A nanobody against a Methanohalophilus TPR repeat-containing protein

The binder covered a mostly helical surface near the N-terminus of the target, a TPR repeat-containing protein from Methanohalophilus, possibly represented here by a single domain. All structures and effects on binding came from prediction, and none was measured.

Target: MEGMAAEKWFQLGFHAEYPEDKIRCYSRVLEVEKDSLIWDNEAIALVWTNKGIAHSDLTEYQEAIRCFDHALELDGNNPDIWYNRGIVYS

Starting nanobody: QVQLQESGGGLVQAGGSLRLSCVASGRTLSDALTVWFRQAPGKERKFVAAIDEEESIEAESVKGRFTISRDNAKNTVHLQMNSLKPEDTAVYYCHSYYSVDGEDYWGKGTQVTVSS

In silico complex, binder last:
């Protein structure tokens, strides 16, 4: 049940126009899902990745790296996460 | 049957204020994720503000000017709109979503028109 609420927050963030709004929505997804355990690790890693991209768009590079590292803890072999993390250093 | 009814729209001069209300019947809004969207003519519907059981956010485009809140005793979600600009002219829609059964509901919308 909580996983469906997280999906609505995720969709609000995904379609949000501004990175600040994306970050707030994705942060709410992560908060709701920490107790529900409905979403699998790959789905949660995607949320962390998208939050990291939004931070990077705001030039908040330390925060972006922290988000990508959380995503890698959950999905460590995903090349898209490594790619996004690498872009921060370029 | 569950219904959402928006009110509080109208014509206002730039710099003015309006307070939108979304009153629910049939279900309590305290258990919902409630979102205000707006849609200007010929434009896509856009997120304005959201409130769930514990937290609220206002979109960056209206941050500092609009505030979402909920009055559980009146089963009402409000959008306080200050420092209105012509760019805020739109139909404002209330949307509620219930995670317990996945049901969602839309109001019919209320027109806000901000004149320069």
């Amino acid at each position: 049940m909580e996983g469906m609420a997280a999906e609505k927050w995720f969709q609000l963030g995904f379609h949000a126009e501004y990175p600040e709004d994306k970050i707030r929505c994705y942060s709410r997804v992560l908060e709701v899902e920490k107790d529900s355990l409905i979403w699998d690790n790959e789905a949660i890693a995607l949320v962390w990745t998208n939050k990291g991209i939004a931070h990077s768009d705001l030039t908040e590079y330390q925060e972006a790296i922290r988000c990508f590292d959380h995503a890698l803890e959950l999905d460590g072999n995903n090349p898209d996460i490594w790619y996004n993390r690498g872009i921060v250093y370029s | 049957q569950v219904q959402l009814q928006e009110s509080g729209g109208g014509l206002v001069q730039a710099g003015g204020s309006l307070r939108l209300s979304c009153v629910a019947s049939g279900r309590t809004l305290s258990d919902a994720l409630t979102v205000w969207f707006r849609q200007a003519p010929g434009k896509e519907r856009k997120f304005v503000a959201a409130i769930d059981e514990e937290e609220s956010i206002e979109a960056e485009s209206v941050k500092g000017r609009f505030t979402i809140s909920r009055d559980n005793a009146k089963n009402t979600v409000h959008l306080q709109m200050n420092s209105l600009k012509p760019e805020d002219t739109a139909v404002y829609y209330c949307h509620s979503y219930y995670s317990v059964d996945g049901e969602d509901y839309w109001g019919k919308g209320t027109q806000v028109t901000v004149s320069s």

Residues were numbered sequentially along each chain, without an antibody numbering scheme. On the target, Met4, Ala5, Lys8, Trp9 and Leu12 offered a largely nonpolar patch, beside a charged stretch containing Glu20, Asp21, Arg24 and Arg28. Each mutant was compared with the parent, the best design up to that point.

1. D52H/S56M/Y97S was predicted to weaken binding severely. In the parent, CDR2 Asp52 hydrogen-bonded to and packed against target Trp9 and formed a salt bridge with Arg28. CDR2 Ser56 only grazed target Arg24, while CDR3 Tyr97 lay against target Met4 and Lys8. The mutant had no reliable pose. Losing the charge or the ring could have been responsible, and the starting design was kept.

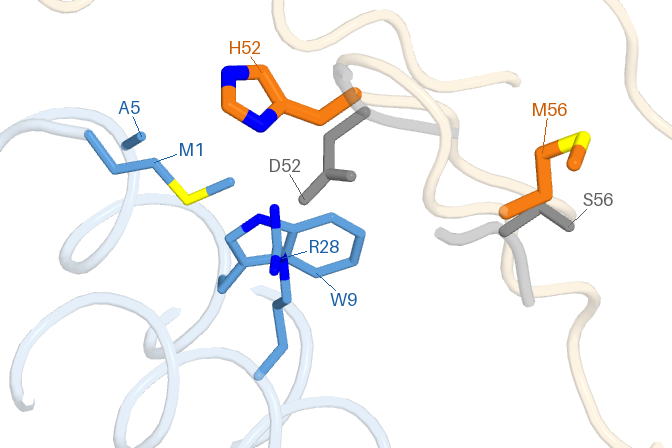
D52H and S56M near target Trp9 and Arg28, with old side chains gray, new ones orange and target residues blue. In every panel, a dashed line is a polar contact in that particular model; some don't hold up in repeat predictions, and the text doesn't count them.

2. A50S/V100P was a far poorer predicted binder and was dropped. CDR2 Ala50 had packed on target Trp9, and CDR3 Val100 had brushed target Met1. The mutant could not be placed with confidence. A hydroxyl may have suited the indole face poorly, or proline may have distorted CDR3.

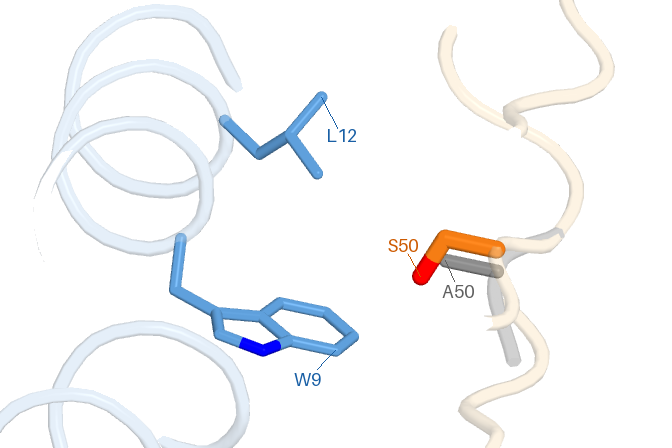
A50S with target Trp9 and Leu12.

3. A59M/D101N left predicted binding about the same. In CDR2, Met59 packed on target Asp21, which alanine had scarcely reached, and in CDR3, Asn101 made a marginal new contact with target Met4. Framework Phe47 meanwhile traded target Asp21 for Cys25. These shifts brought no net benefit, so the parent stayed.

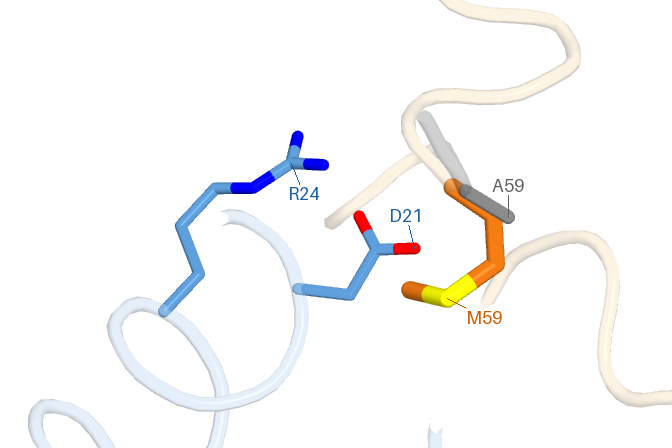
A59M with target Asp21 and Arg24.

4. The calculation strongly disfavored D52S/Y97L, which was discarded. Serine could not reproduce the salt bridge from binder Asp52 to target Arg28, and leucine lacked the flat ring that Tyr97 had laid against target Met4 and Lys8. No dependable pose emerged, and since these two positions had again changed together, their effects could not be separated.

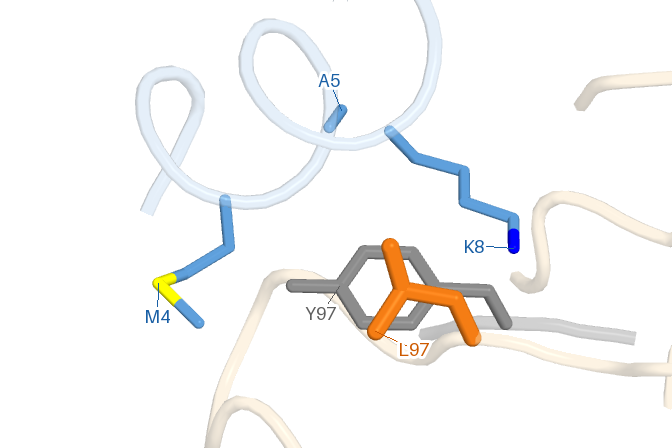
Y97L with target Met4, Ala5 and Lys8.

5. I51M/Y97F/S99A was predicted to strengthen binding and became the parent. In CDR3, Phe97 kept the packing on target Met4 and Lys8, and Ala99 kept that on Ala5. CDR2 position 51 had no steady contact before or after. With these contacts unchanged, the gain was not directly explained, although shedding two hydroxyls plausibly suited the nonpolar patch.

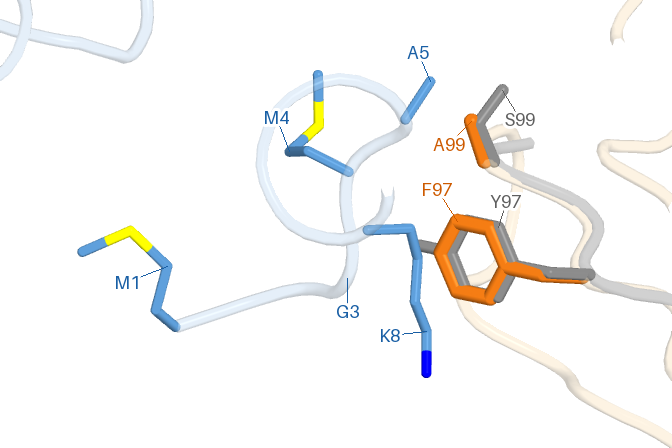
Y97F and S99A with target Met4, Ala5 and Lys8.

6. V35L/A50V/G102R was predicted to impair binding and was not kept. CDR1 Leu35 still touched target Leu12, and CDR2 Val50 reached Leu12 as well as Trp9. CDR3 Arg102, where glycine had made no steady contact, packed on target Met4 and formed a salt bridge with Glu7. Binder Ala99 also gained Met4, but Phe97 lost it, and framework Phe37 and Phe47 both lost Leu12. The larger side chains may have crowded out existing aromatic packing.

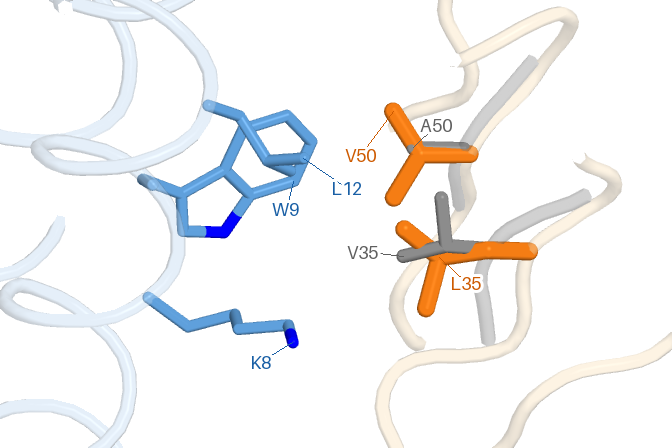
A50V and V35L with target Lys8, Trp9 and Leu12.

7. L33I/E58D was a better predicted binder and was carried forward. CDR1 Ile33 retained leucine's contacts with target Lys8 and Trp9 and added Ala5. CDR2 Asp58 preserved the backbone hydrogen bond to target Arg24. Elsewhere, binder Ala99 gained target Met4 and Phe37 lost Leu12. Isoleucine's branching may have fitted the helix better, though the two replacements were not tested separately.

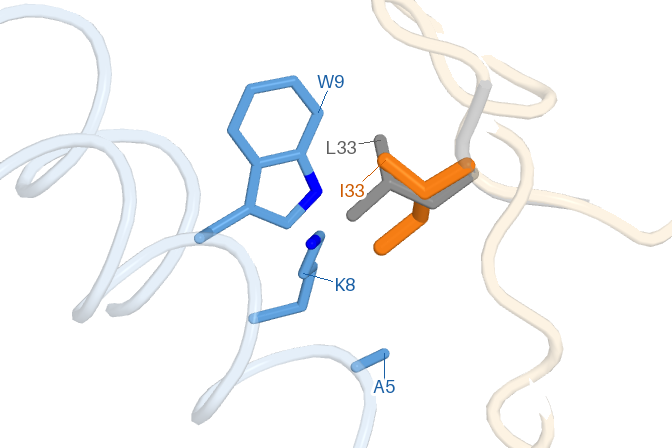
L33I with target Ala5, Lys8 and Trp9.

8. The calculation disfavored I33L/G102L, and the parent was retained. Returning to leucine in CDR1 gave up target Ala5. CDR3 Leu102 packed on target Met4, which glycine had only skimmed, and binder Phe37 recovered Leu12. Those additions apparently did not compensate, consistent with a useful role for Ile33.

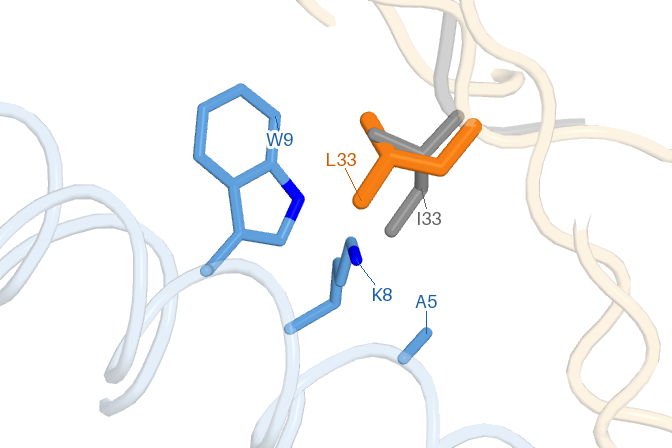
I33L with target Ala5, Lys8 and Trp9.

9. M51I/E55V, both in CDR2, made little difference to predicted binding and was not adopted. Ile51 lost methionine's faint contact with target Trp9, Val55 packed on target Arg28 as glutamate had, and binder Phe47 lost Cys25. Position 55 seemed not to need a negative charge, perhaps because Asp52 and Glu54 already paired with that arginine.

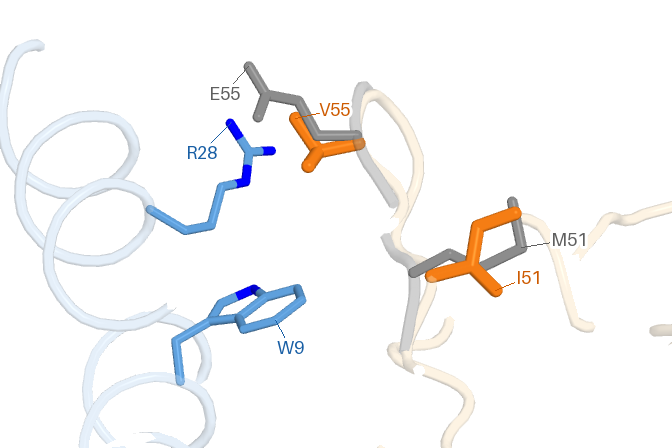
E55V and M51I with target Trp9 and Arg28.

10. V35Y/D52N/I57L was predicted to impair binding greatly and was set aside. In the parent, Val35 had packed on target Leu12, and CDR2 Ile57 on target Trp9, Arg24 and Cys25. The mutant yielded no trustworthy pose. Tyrosine may have been too large at 35, and Asn52 removed the charge facing target Arg28, but no single cause was established.

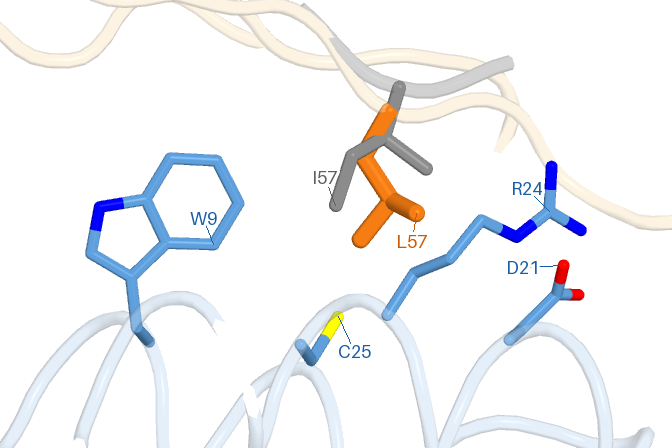
I57L, with the mutant laid onto the parent's pose, near target Trp9, Asp21, Arg24 and Cys25.

11. A much poorer predicted binder resulted from I33W/V35I/M51Y, so the parent stood. All three replacements added bulk: where Ile33 had met target Ala5, Lys8 and Trp9, where Val35 had met Leu12, and where Met51 had grazed Trp9. The placement of the mutant was uncertain, and overcrowding against this helix was a plausible reason.

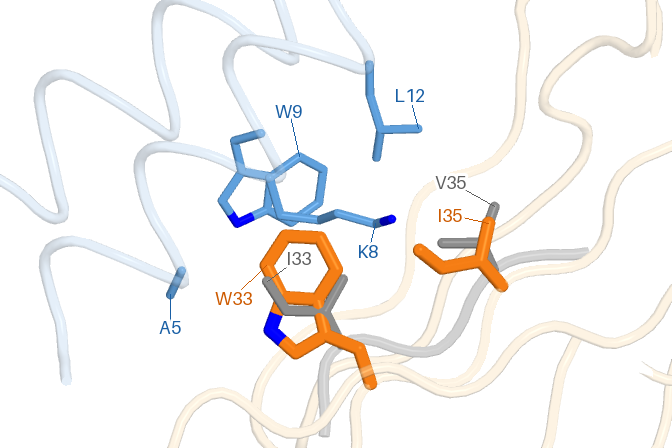
I33W and V35I with target Ala5, Lys8, Trp9 and Leu12.

12. E54D/V100A was neither favored nor disfavored by the calculation, and the parent was unchanged. CDR2 Asp54 maintained the salt bridge to target Arg28, CDR3 Ala100 remained as peripheral to target Met1 as valine had been, and binder Phe37 regained Leu12. Either length of acid appeared able to reach the flexible arginine.

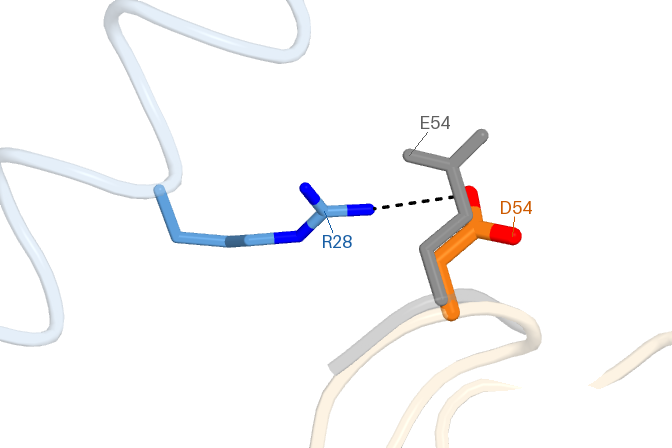
E54D with target Arg28.

13. I33L/I57Y was predicted to weaken binding and was not carried forward. Leu33 again lost target Ala5. Tyr57 hydrogen-bonded to and packed on target Asp21 and kept Arg24, but gave up isoleucine's contacts with Trp9 and Cys25. Binder Asp58 lost its backbone bond to Arg24 and Ala99 lost Met4, while Phe37 regained Leu12. The hydroxyl may have drawn the ring away from Trp9, although Leu33 could also have accounted for the decline.

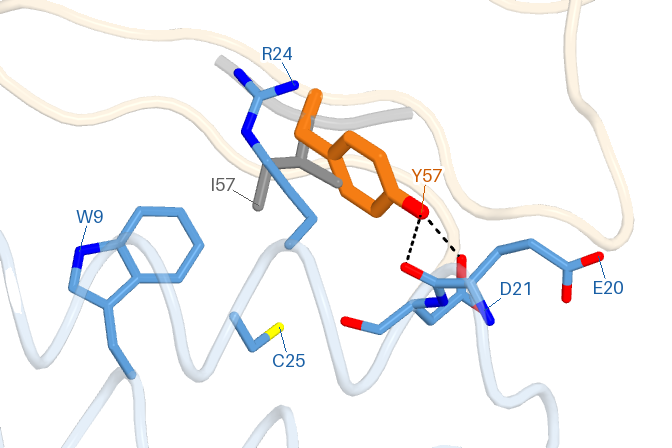
I57Y with target Trp9, Asp21, Arg24 and Cys25.

14. I33K/V35S/F97I was heavily disfavored by the calculation and was abandoned. It put a positive charge near target Lys8, a hydroxyl where valine had packed on Leu12, and an aliphatic chain in place of the ring on Met4 and Lys8. No convincing pose was found. Each replacement could have degraded the nonpolar contact.

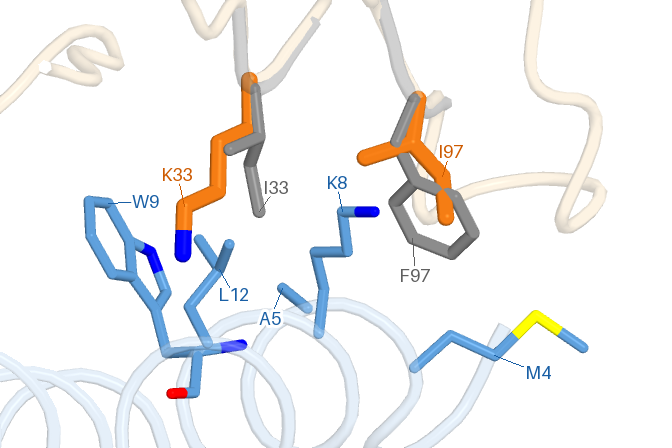
I33K and F97I, with the mutant laid onto the parent's pose, near target Met4, Ala5, Lys8, Trp9 and Leu12.

15. I33L/E54K was a poorer predicted binder, leaving the parent in place. Lys54 lost the salt bridge and hardly touched target Arg28, as expected for like charges. Leu33 lost target Ala5, binder Ala99 lost Met4, and Phe37 regained Leu12. Because every return to Leu33 had accompanied a decline, the charge reversal could not be blamed alone.

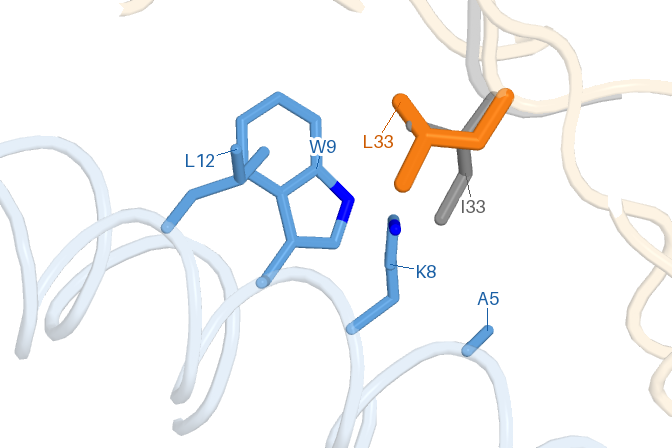
I33L with target Ala5, Lys8, Trp9 and Leu12.

16. E55V/I57F was predicted to improve binding and became the new parent. Val55 now packed on target Trp9 as well as Arg28. Phe57 kept Trp9 and Arg24 but lost Cys25, and framework Glu60 no longer sat close to the like charge of target Asp21. The two hydrophobic side chains probably enclosed the indole better. E55V had been part of a neutral pair in mutant 9, which pointed to Phe57 or the combination as the source of the gain.

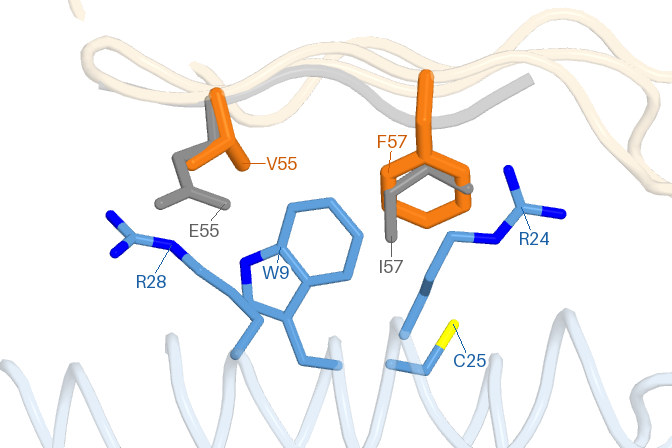
I57F and E55V with target Trp9, Arg24, Cys25 and Arg28.

17. V35K/F97H was predicted to weaken binding sharply and was dropped. Lysine brought a charge to the site facing target Leu12, and histidine put a smaller, polar ring where Phe97 had packed on target Met4 and Lys8. The mutant lacked a credible pose, presumably because this patch accommodated polar groups poorly.

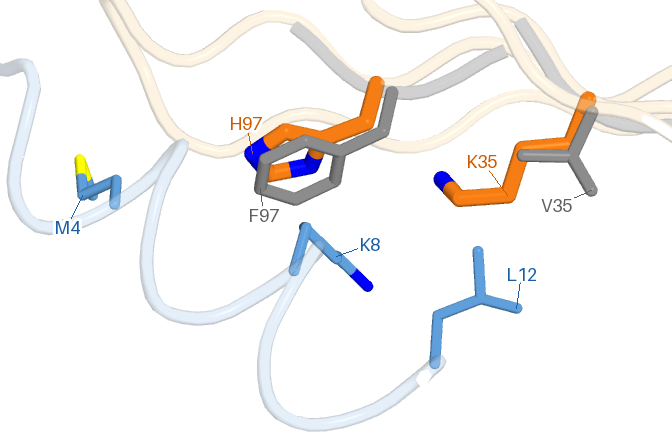
F97H and V35K with target Met4, Lys8 and Leu12.

18. The calculation disfavored A59Y/A99V, and the parent was kept. Tyr59 packed on target Asp21, which alanine had only brushed, and binder Phe47 gained target His15. Val99, however, held only target Ala5, where alanine had also reached Met4. Valine may have been too bulky that close to the helix, though Tyr59 could have contributed.

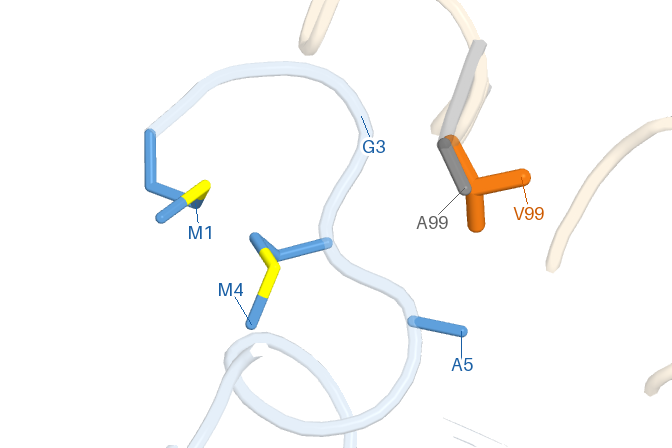
A99V with target Met1, Gly3, Met4 and Ala5.

The best design overall was mutant 16, carrying L33I/I51M/E55V/I57F/E58D/Y97F/S99A. It was a far better predicted binder than the start, with a confidently modelled interface.

Final nanobody: QVQLQESGGGLVQAGGSLRLSCVASGRTLSDAITVWFRQAPGKERKFVAAMDEEVSFDAESVKGRFTISRDNAKNTVHLQMNSLKPEDTAVYYCHSFYAVDGEDYWGKGTQVTVSS

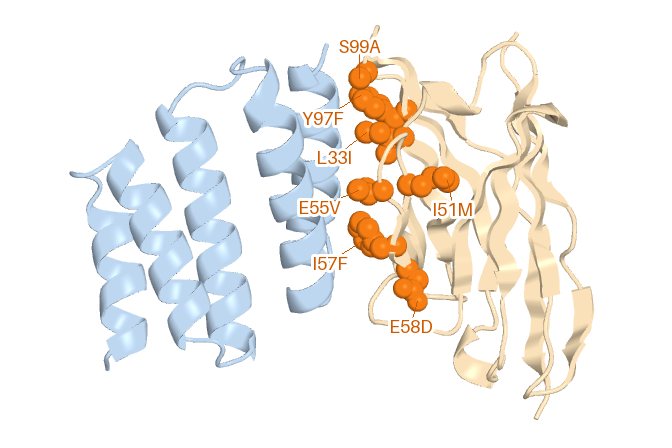
The final complex, with the target pale blue, the binder pale orange and side chains that differ from the start as orange spheres.

The predictions favored closely fitted nonpolar side chains along the target's first helix: binder Ile33 on Ala5, Lys8 and Trp9, Phe97 on Met4 and Lys8, and a small Ala99 on Met4 and Ala5. Target Trp9 was further surrounded by Ala50, Val55 and Phe57, and target Leu12 by Val35, Phe37 and Phe47. Among polar contacts, the favored design kept Asp52 bonded to both Trp9 and Arg28, with a second acid at 54 facing Arg28. Binder His95 hydrogen-bonded to target Lys8, and Asp58 and Glu60 made backbone hydrogen bonds with target Arg24 and Asp21, respectively.

The predictions argued against replacing Asp52 or Phe97, putting leucine at 33 or lysine at 54, and adding bulk or polarity at 33, 35 and 50. These preferences were inferred from combined replacements. Extra contacts from binder positions 59 and 102 brought no predicted gain, so preserving the fit around target Trp9 and its neighbours appeared to matter more than extending the interface.